# Shaping a minibinder for a poppy major latex protein

Our target is a Bet v I/major latex protein domain-containing protein from Papaver: MKGQLSKEIEVPVQASDLWDVYGTLELGKLVPKLLPEVLHNVEIDNGDGGVGTVLKLILPPGSPIAYYKEKFTKIDEEKRIKVTEVVEGGYLELGFSLYRITLEITGKESDSSSSIIISTIDYELDDASADNAALVSIKPLEVIAETIGMYLKDKKYDANI

Our starting design is a minibinder of 90 residues: SEAARMLEEIEAIFAAAKAEPSDELIDEITTAMEDLVDELAENAEPGDEPDVRRIRLYVSIARVGFGDNWEDMFDLIIRTFRRYIDYKAQ

A model of the two together, with the target as the first chain:
Amino acid sequence: MKGQLSKEIEVPVQASDLWDVYGTLELGKLVPKLLPEVLHNVEIDNGDGGVGTVLKLILPPGSPIAYYKEKFTKIDEEKRIKVTEVVEGGYLELGFSLYRITLEITGKESDSSSSIIISTIDYELDDASADNAALVSIKPLEVIAETIGMYLKDKKYDANI
Amino acid sequence: SEAARMLEEIEAIFAAAKAEPSDELIDEITTAMEDLVDELAENAEPGDEPDVRRIRLYVSIARVGFGDNWEDMFDLIIRTFRRYIDYKAQ
Repeated sequence: MKGQLSKEIEVPVQASDLWDVYGTLELGKLVPKLLPEVLHNVEIDNGDGGVGTVLKLILPPGSPIAYYKEKFTKIDEEKRIKVTEVVEGGYLELGFSLYRITLEITGKESDSSSSIIISTIDYELDDASADNAALVSIKPLEVIAETIGMYLKDKKYDANI
Repeated sequence: SEAARMLEEIEAIFAAAKAEPSDELIDEITTAMEDLVDELAENAEPGDEPDVRRIRLYVSIARVGFGDNWEDMFDLIIRTFRRYIDYKAQ
């Protein structure tokens, strides 16, 4: 079976500042720092942050899985779109044959100091595991977006004082 | 069994949360599920490890990711607990 979840989150920073984090390896550095309960660490398994990069996401101590891996499959600098797919562990251990995250950042036409993150999860499950669709949630991506947005807003404020 | 008792308690809290949802009840269920999977892990035989690991992964997803779909997610996890406990009781 196939499914999709999507959510738009407004964040109080301009699109270029947000993309400097989301479109690079900076996102993987900030999430463990700001949300250690979500990720303990992120290591580069392969690549330099461009398409083909594989990250090893190390889960907090005591987690049932020590890590999983994701691959950057698309980075569009002009449209500010990044696509990643799980390539090892995580949801793939639960009968998912596809778990893809698309992150798109757009500016607000009426407010250049704010932007919108459109977060989309595309997934495919084998029929034997179809009930596991209930485990797919946009909530972690929403929390990350809100946290990164507030971090960047506070950092910009401090830099202007 | 202790696991069966713990699951019965989780089912009771889940029924209450469905009738009158609250963040506190939802968090209480998640905590109780974490305690139950710890109980299962302490008593697991080597052949059971993949099943316990899958259940623990479900619970860790619930802790981080529950939201609008909490009822469907928790129902799946509770049914998975019940299947495992029933299997171990035969």

Let's begin with the site. The target offers a loop carrying Pro64 and Ile65, a helical patch with Tyr91, Glu93 and Leu94, and a stretch from Asp131 to Pro140. The binder meets them with helices 3 and 4 and the loop in between.

All the structures and binding outcomes here are computed predictions, and none has been measured in an experiment. Each round makes a replacement in the best design so far, which we call the parent, and only a replacement that comes out ahead is carried forward.

## Round 1: I61W

We start on the binder's helix 3, where Ile61 rests against the target's Tyr91 and Leu135. With tryptophan there, the design comes out behind in the prediction. It has no reliable placement on the target, perhaps because the broad ring cannot fit where isoleucine sits.

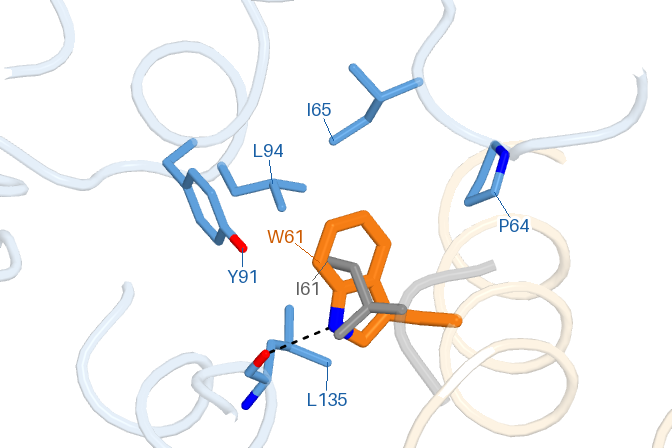
I61W, with the old side chain in gray, the new one in orange and target residues, including Tyr91 and Leu135, in blue. Throughout, dashed lines are the polar contacts of just the one model drawn; the text goes by what most predictions agree on, which may be fewer bonds.

## Round 2: R79M

Over on helix 4, Arg79 forms a salt bridge with the target's Asp131. Methionine in its place comes out behind, and the predicted complex is uncertain. Methionine is long but neutral, so the likely cost is the missing charge pair.

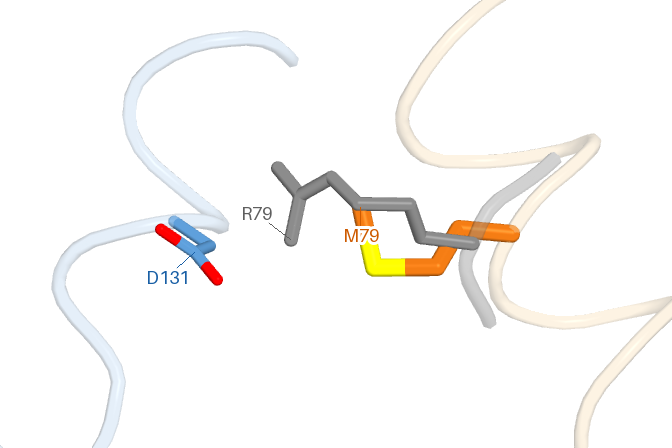
R79M beside the target's Asp131.

## Round 3: L57A

Leu57, on helix 3, lies against the target's Ile65 and Leu94. We shorten it to alanine, and the prediction puts the variant behind the parent. No clear binding mode emerges; a methyl group probably cannot reach those hydrophobic partners.

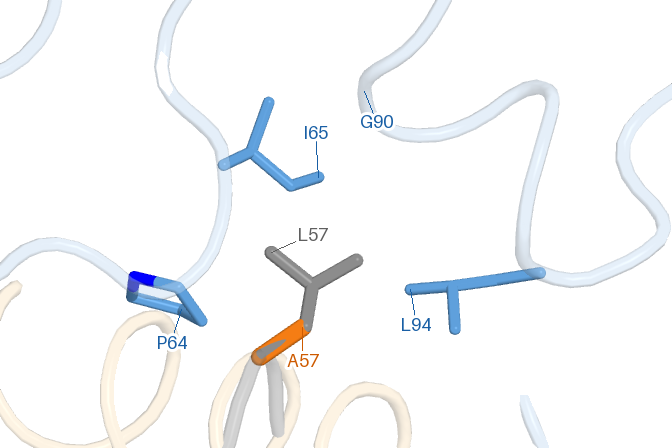
L57A laid onto the parent's pose, near the target's Ile65 and Leu94.

## Round 4: G65F

Gly65 of helix 3 makes a backbone hydrogen bond to the target's Ser137. Phenylalanine here comes out behind in the prediction, with no dependable docking. That bond needs a close approach, which a bulky ring may prevent.

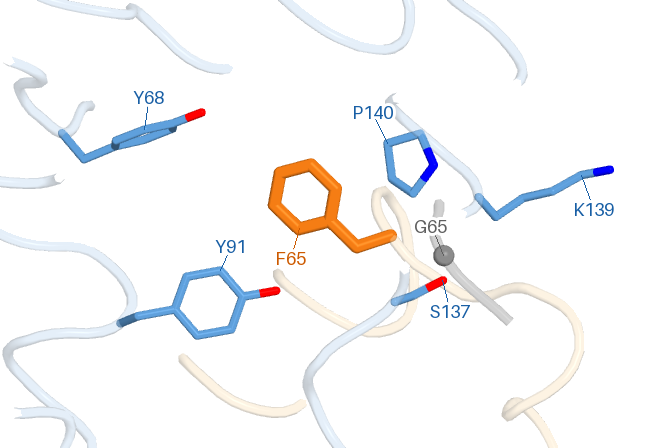
G65F among the target's Tyr91, Ser137, Lys139 and Pro140.

## Round 5: I61L

Back at Ile61, against the target's Tyr91 and Leu135, we try its isomer leucine. The variant comes out behind, and its predicted position is unsettled. Since only the branching has moved, shape seems to matter here as well as hydrophobicity.

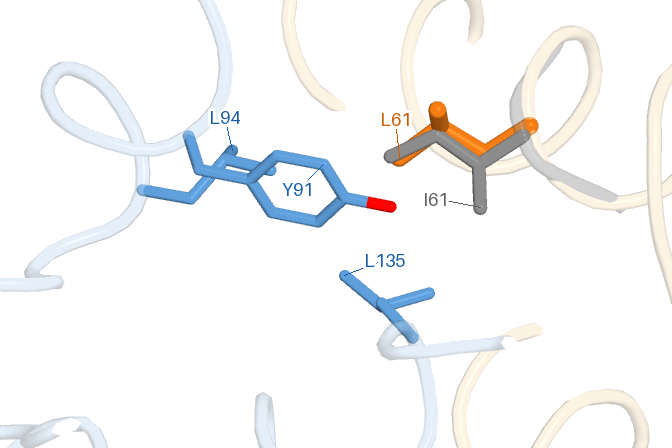
I61L with the target's Tyr91, Leu94 and Leu135.

## Round 6: L57M

Now Leu57, in contact with the target's Ile65 and Leu94, becomes methionine. This design comes out ahead in the prediction. Met57 keeps those partners and also reaches the target's Pro64 and Glu93, so a longer, flexible chain appears to span the patch better. L57M joins the parent.

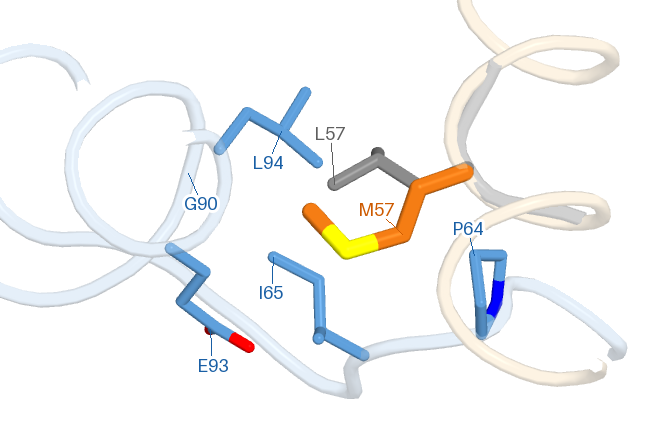
L57M amid the target's Pro64, Ile65, Glu93 and Leu94.

## Round 7: Y58T

Next door, Tyr58 leans on the target's Leu94 and Leu135 and hydrogen bonds to its Asn132. With threonine, the design comes out far behind in the prediction and cannot be placed with confidence. Threonine has a hydroxyl too, but is probably too short to do the ring's work.

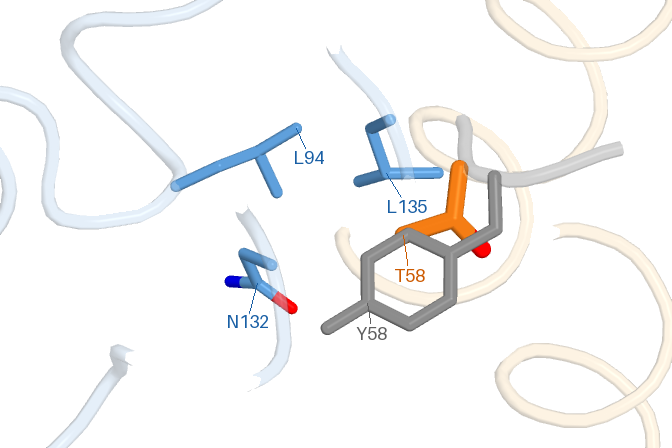
Y58T facing the target's Leu94, Asn132 and Leu135.

## Round 8: G65Y

We return to Gly65, whose backbone bonds to the target's Ser137, and put in tyrosine. The prediction leaves it far behind, without a trustworthy bound structure. As with phenylalanine, crowding is the plausible cause.

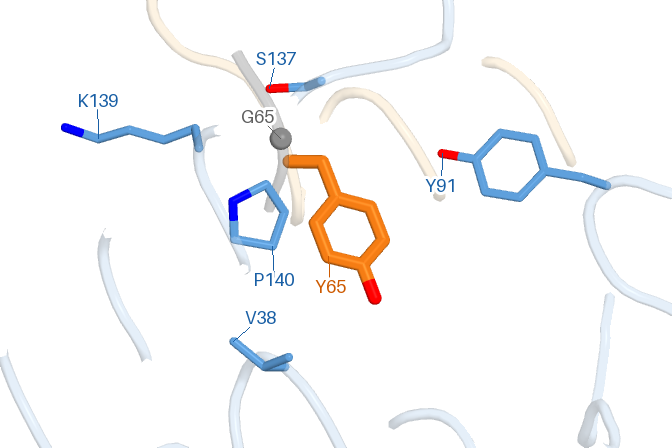
G65Y near the target's Tyr91, Ser137 and Lys139.

## Round 9: R54Y

Arg54, on helix 3, only grazes the target's Leu94. What does tyrosine do here? It comes out far behind in the prediction, and the binder's placement becomes doubtful. So faint an original contact does not explain so large an effect.

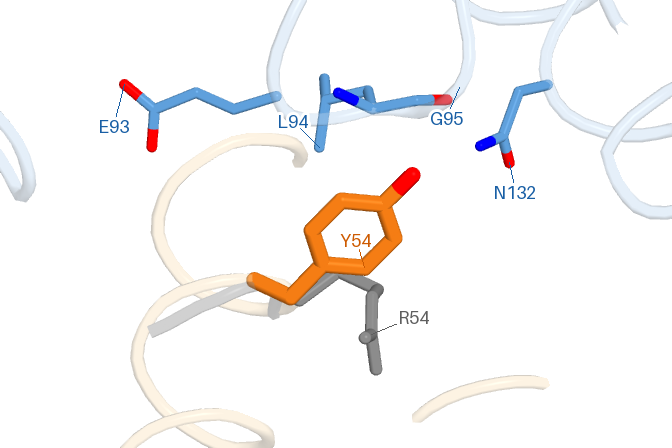
R54Y laid onto the parent's pose, by the target's Glu93, Leu94 and Asn132.

## Round 10: R53Y

Its neighbor Arg53 forms a salt bridge with the target's Glu93 and a hydrogen bond to the backbone of the target's Pro64. Tyrosine at this position comes out far behind. The prediction offers no firm complex, and the loss of positive charge beside Glu93 is a reasonable suspect.

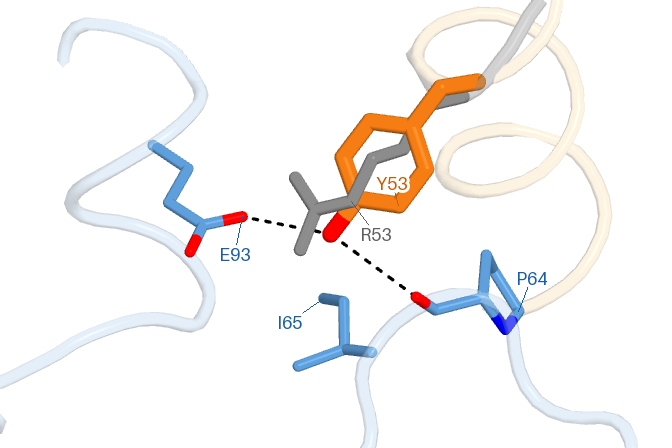
R53Y with the target's Pro64, Ile65 and Glu93.

## Round 11: M57G

Met57 touches the target's Pro64, Ile65, Glu93 and Leu94, and here it becomes glycine. In the prediction, the variant falls far behind and finds no convincing fit. Removing the side chain presumably empties the patch, and glycine may also loosen helix 3.

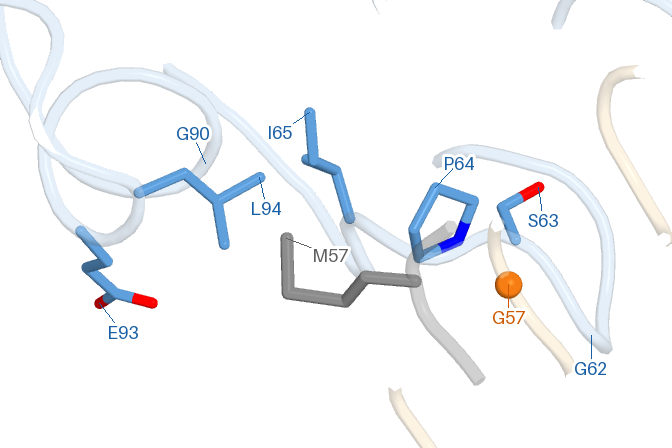
M57G opposite the target's Pro64, Ile65, Glu93 and Leu94.

## Round 12: L76E

On helix 4, Leu76 nestles against the target's Asp131, Ala134 and Leu135. Replacing it with glutamate puts the design far behind, with no reliable predicted arrangement. A negative charge is likely unwelcome on a hydrophobic surface next to an aspartate.

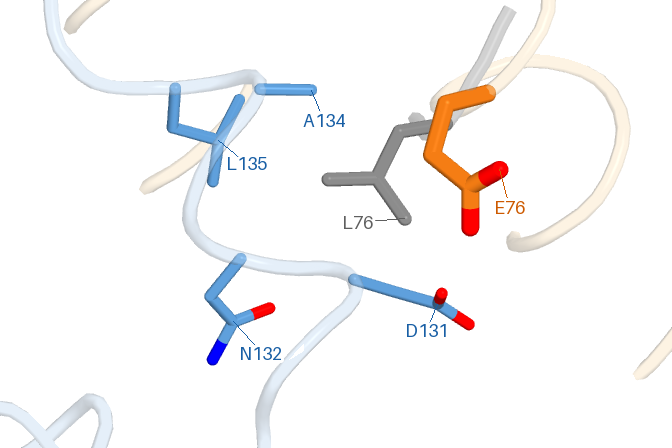
L76E beside the target's Asp131, Ala134 and Leu135.

## Round 13: R56A

Arg56, on helix 3, rests on the target's Pro64. We trim it to alanine, and the design comes out far ahead in the prediction. Ala56 still touches Pro64, so the contacts alone don't explain the gain. Perhaps a small, helix-favoring residue meets the proline without the cost of confining a long, charged chain. The parent now carries L57M and R56A.

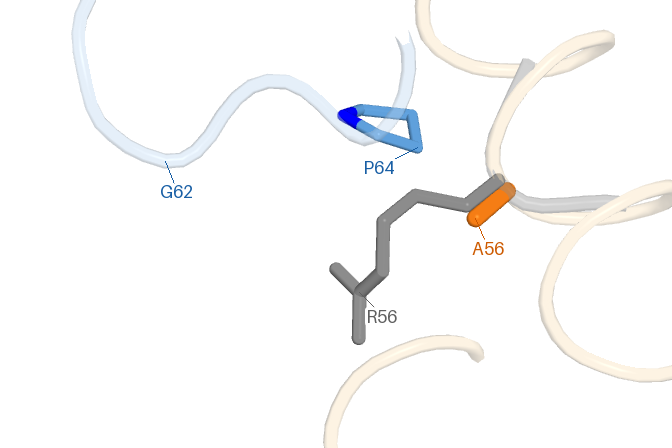
R56A next to the target's Gly62 and Pro64.

## Round 14: G67Y

In the binder's loop, Gly67 just brushes the target's Ser137 and Lys139. Tyrosine there comes out behind in the prediction.

Tyr67 only skims Lys139, but contacts shift elsewhere. The target's Pro64 loses its hydrogen bond from the binder's Arg53 and its packing with Met57 and Ser60, meeting the binder's Glu34 and Val37 instead, while Met57 picks up the target's Gly90. This suggests that changing the loop nudges the whole binder into a less favorable position.

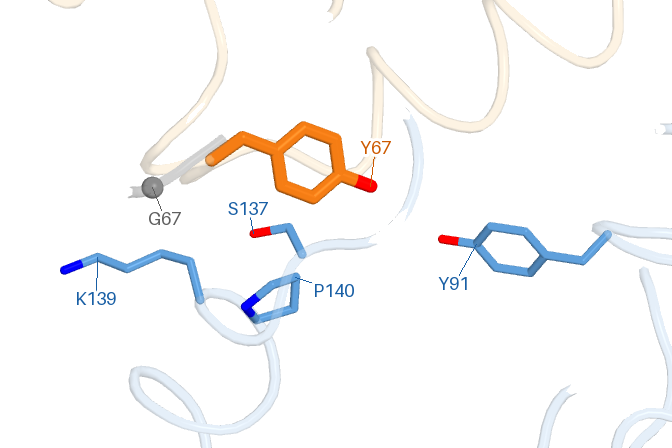
G67Y near the target's Ser137, Lys139 and Pro140.

## Round 15: I61W

Ile61 still sits against the target's Tyr91 and Leu135, and we try tryptophan on the current parent. It comes out far behind in the prediction, again without a well-defined complex. The replacements at 56 and 57 apparently make no room for the larger ring.

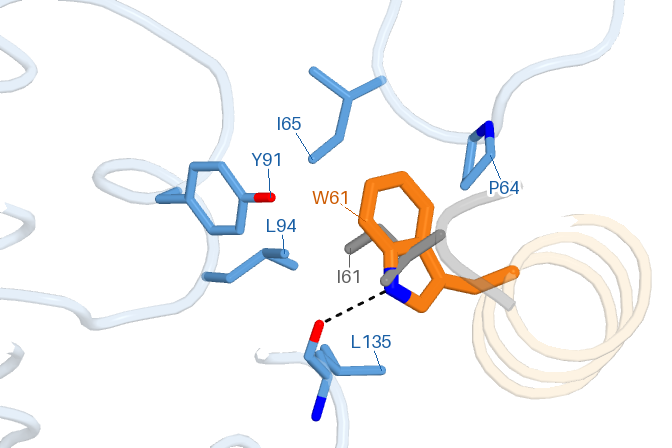
I61W among the target's Tyr91, Leu94 and Leu135.

## Round 16: Y58V

Valine now replaces Tyr58, which contacts the target's Leu94 and Leu135 and bonds to its Asn132. The prediction places this variant behind the parent.

Val58 keeps the leucine contacts but loses the hydrogen bond. The binder's Arg53, Met57 and Ser60 also give up their interactions with the target's Pro64, which now meets the binder's Val37, while Arg53 and Ala56 touch the target's Ile65. Tyrosine's reach may help hold the interface in register.

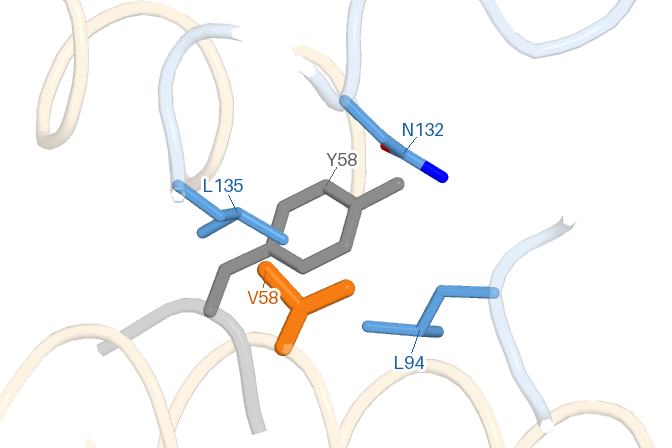
Y58V with the target's Leu94, Asn132 and Leu135.

## Round 17: F66V

Phe66, in the binder's loop, makes only glancing contact with the target's Ser137 and Lys139. With valine, the design comes out ahead in the prediction. Val66 merely grazes Lys139, so no new contact accounts for this; a smaller side chain may simply be easier for the loop to accommodate. F66V is carried forward.

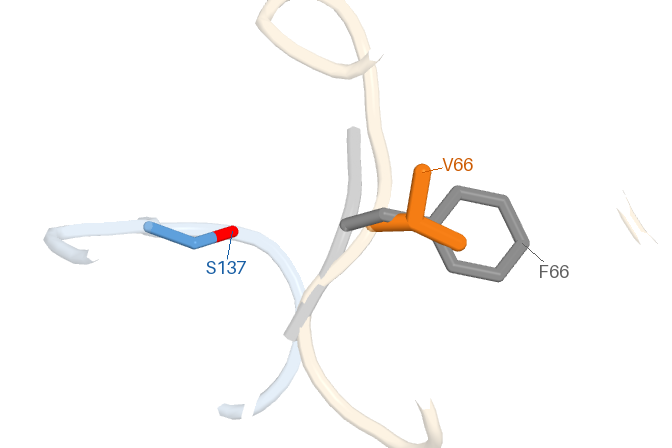
F66V beside the target's Ser137.

## Round 18: R53Y

On this parent, Arg53 still pairs with the target's Glu93 and bonds to its Pro64 backbone. We try tyrosine again, and it comes out behind in the prediction. Tyr53 lies against Pro64 and hydrogen bonds to Glu93, but these probably fail to make up for the salt bridge and the backbone bond.

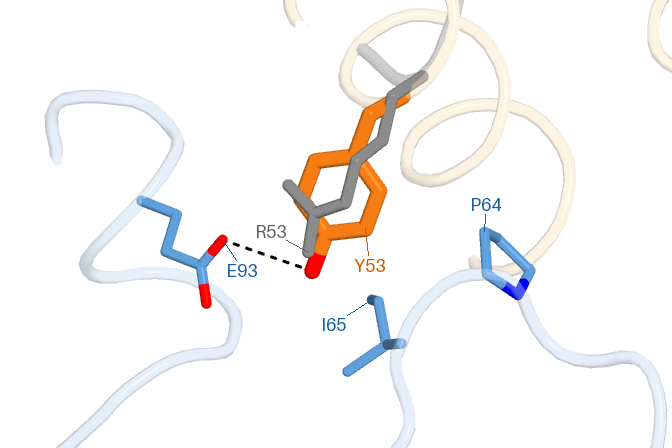
R53Y facing the target's Pro64, Ile65 and Glu93.

## What this target wants from a binder

The best design carries R56A, L57M and F66V. It comes out far ahead of the start, with a confidently predicted interface.

Here is its sequence: SEAARMLEEIEAIFAAAKAEPSDELIDEITTAMEDLVDELAENAEPGDEPDVRRIAMYVSIARVGVGDNWEDMFDLIIRTFRRYIDYKAQ

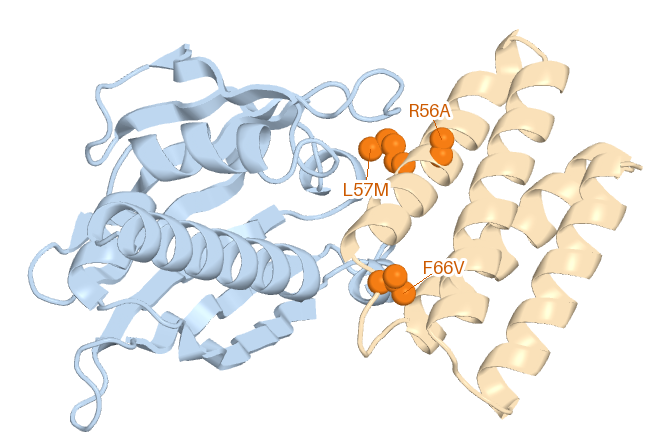
The final complex, with the target in pale blue, the binder in pale orange and the side chains changed by R56A, L57M and F66V as orange spheres.

So what should we take away? The predictions favor a closely fitted hydrophobic center on helix 3: methionine at 57 to reach from the target's Pro64 to its Leu94, tyrosine at 58 to cover its leucines and bond to its Asn132, and isoleucine at 61 against its Tyr91 and Leu135. Leucine at 76 extends that surface onto helix 4.

Around this center, they favor arginines at 53 and 79, paired with the target's Glu93 and Asp131. They also prefer modest bulk nearby: alanine over arginine at 56, valine over phenylalanine at 66, and glycine over the aromatic residues tried at 65 and 67. The binder's Ser60, Asn69 and Met73 make contacts too, but no round tests them.

Finally, the predictions argue against shortening 57 or 58, enlarging or rebranching 61, putting an acid at 76, or giving up either salt bridge. Tyrosine at 54 fares badly as well, a reminder that a position can matter even when it hardly meets the target.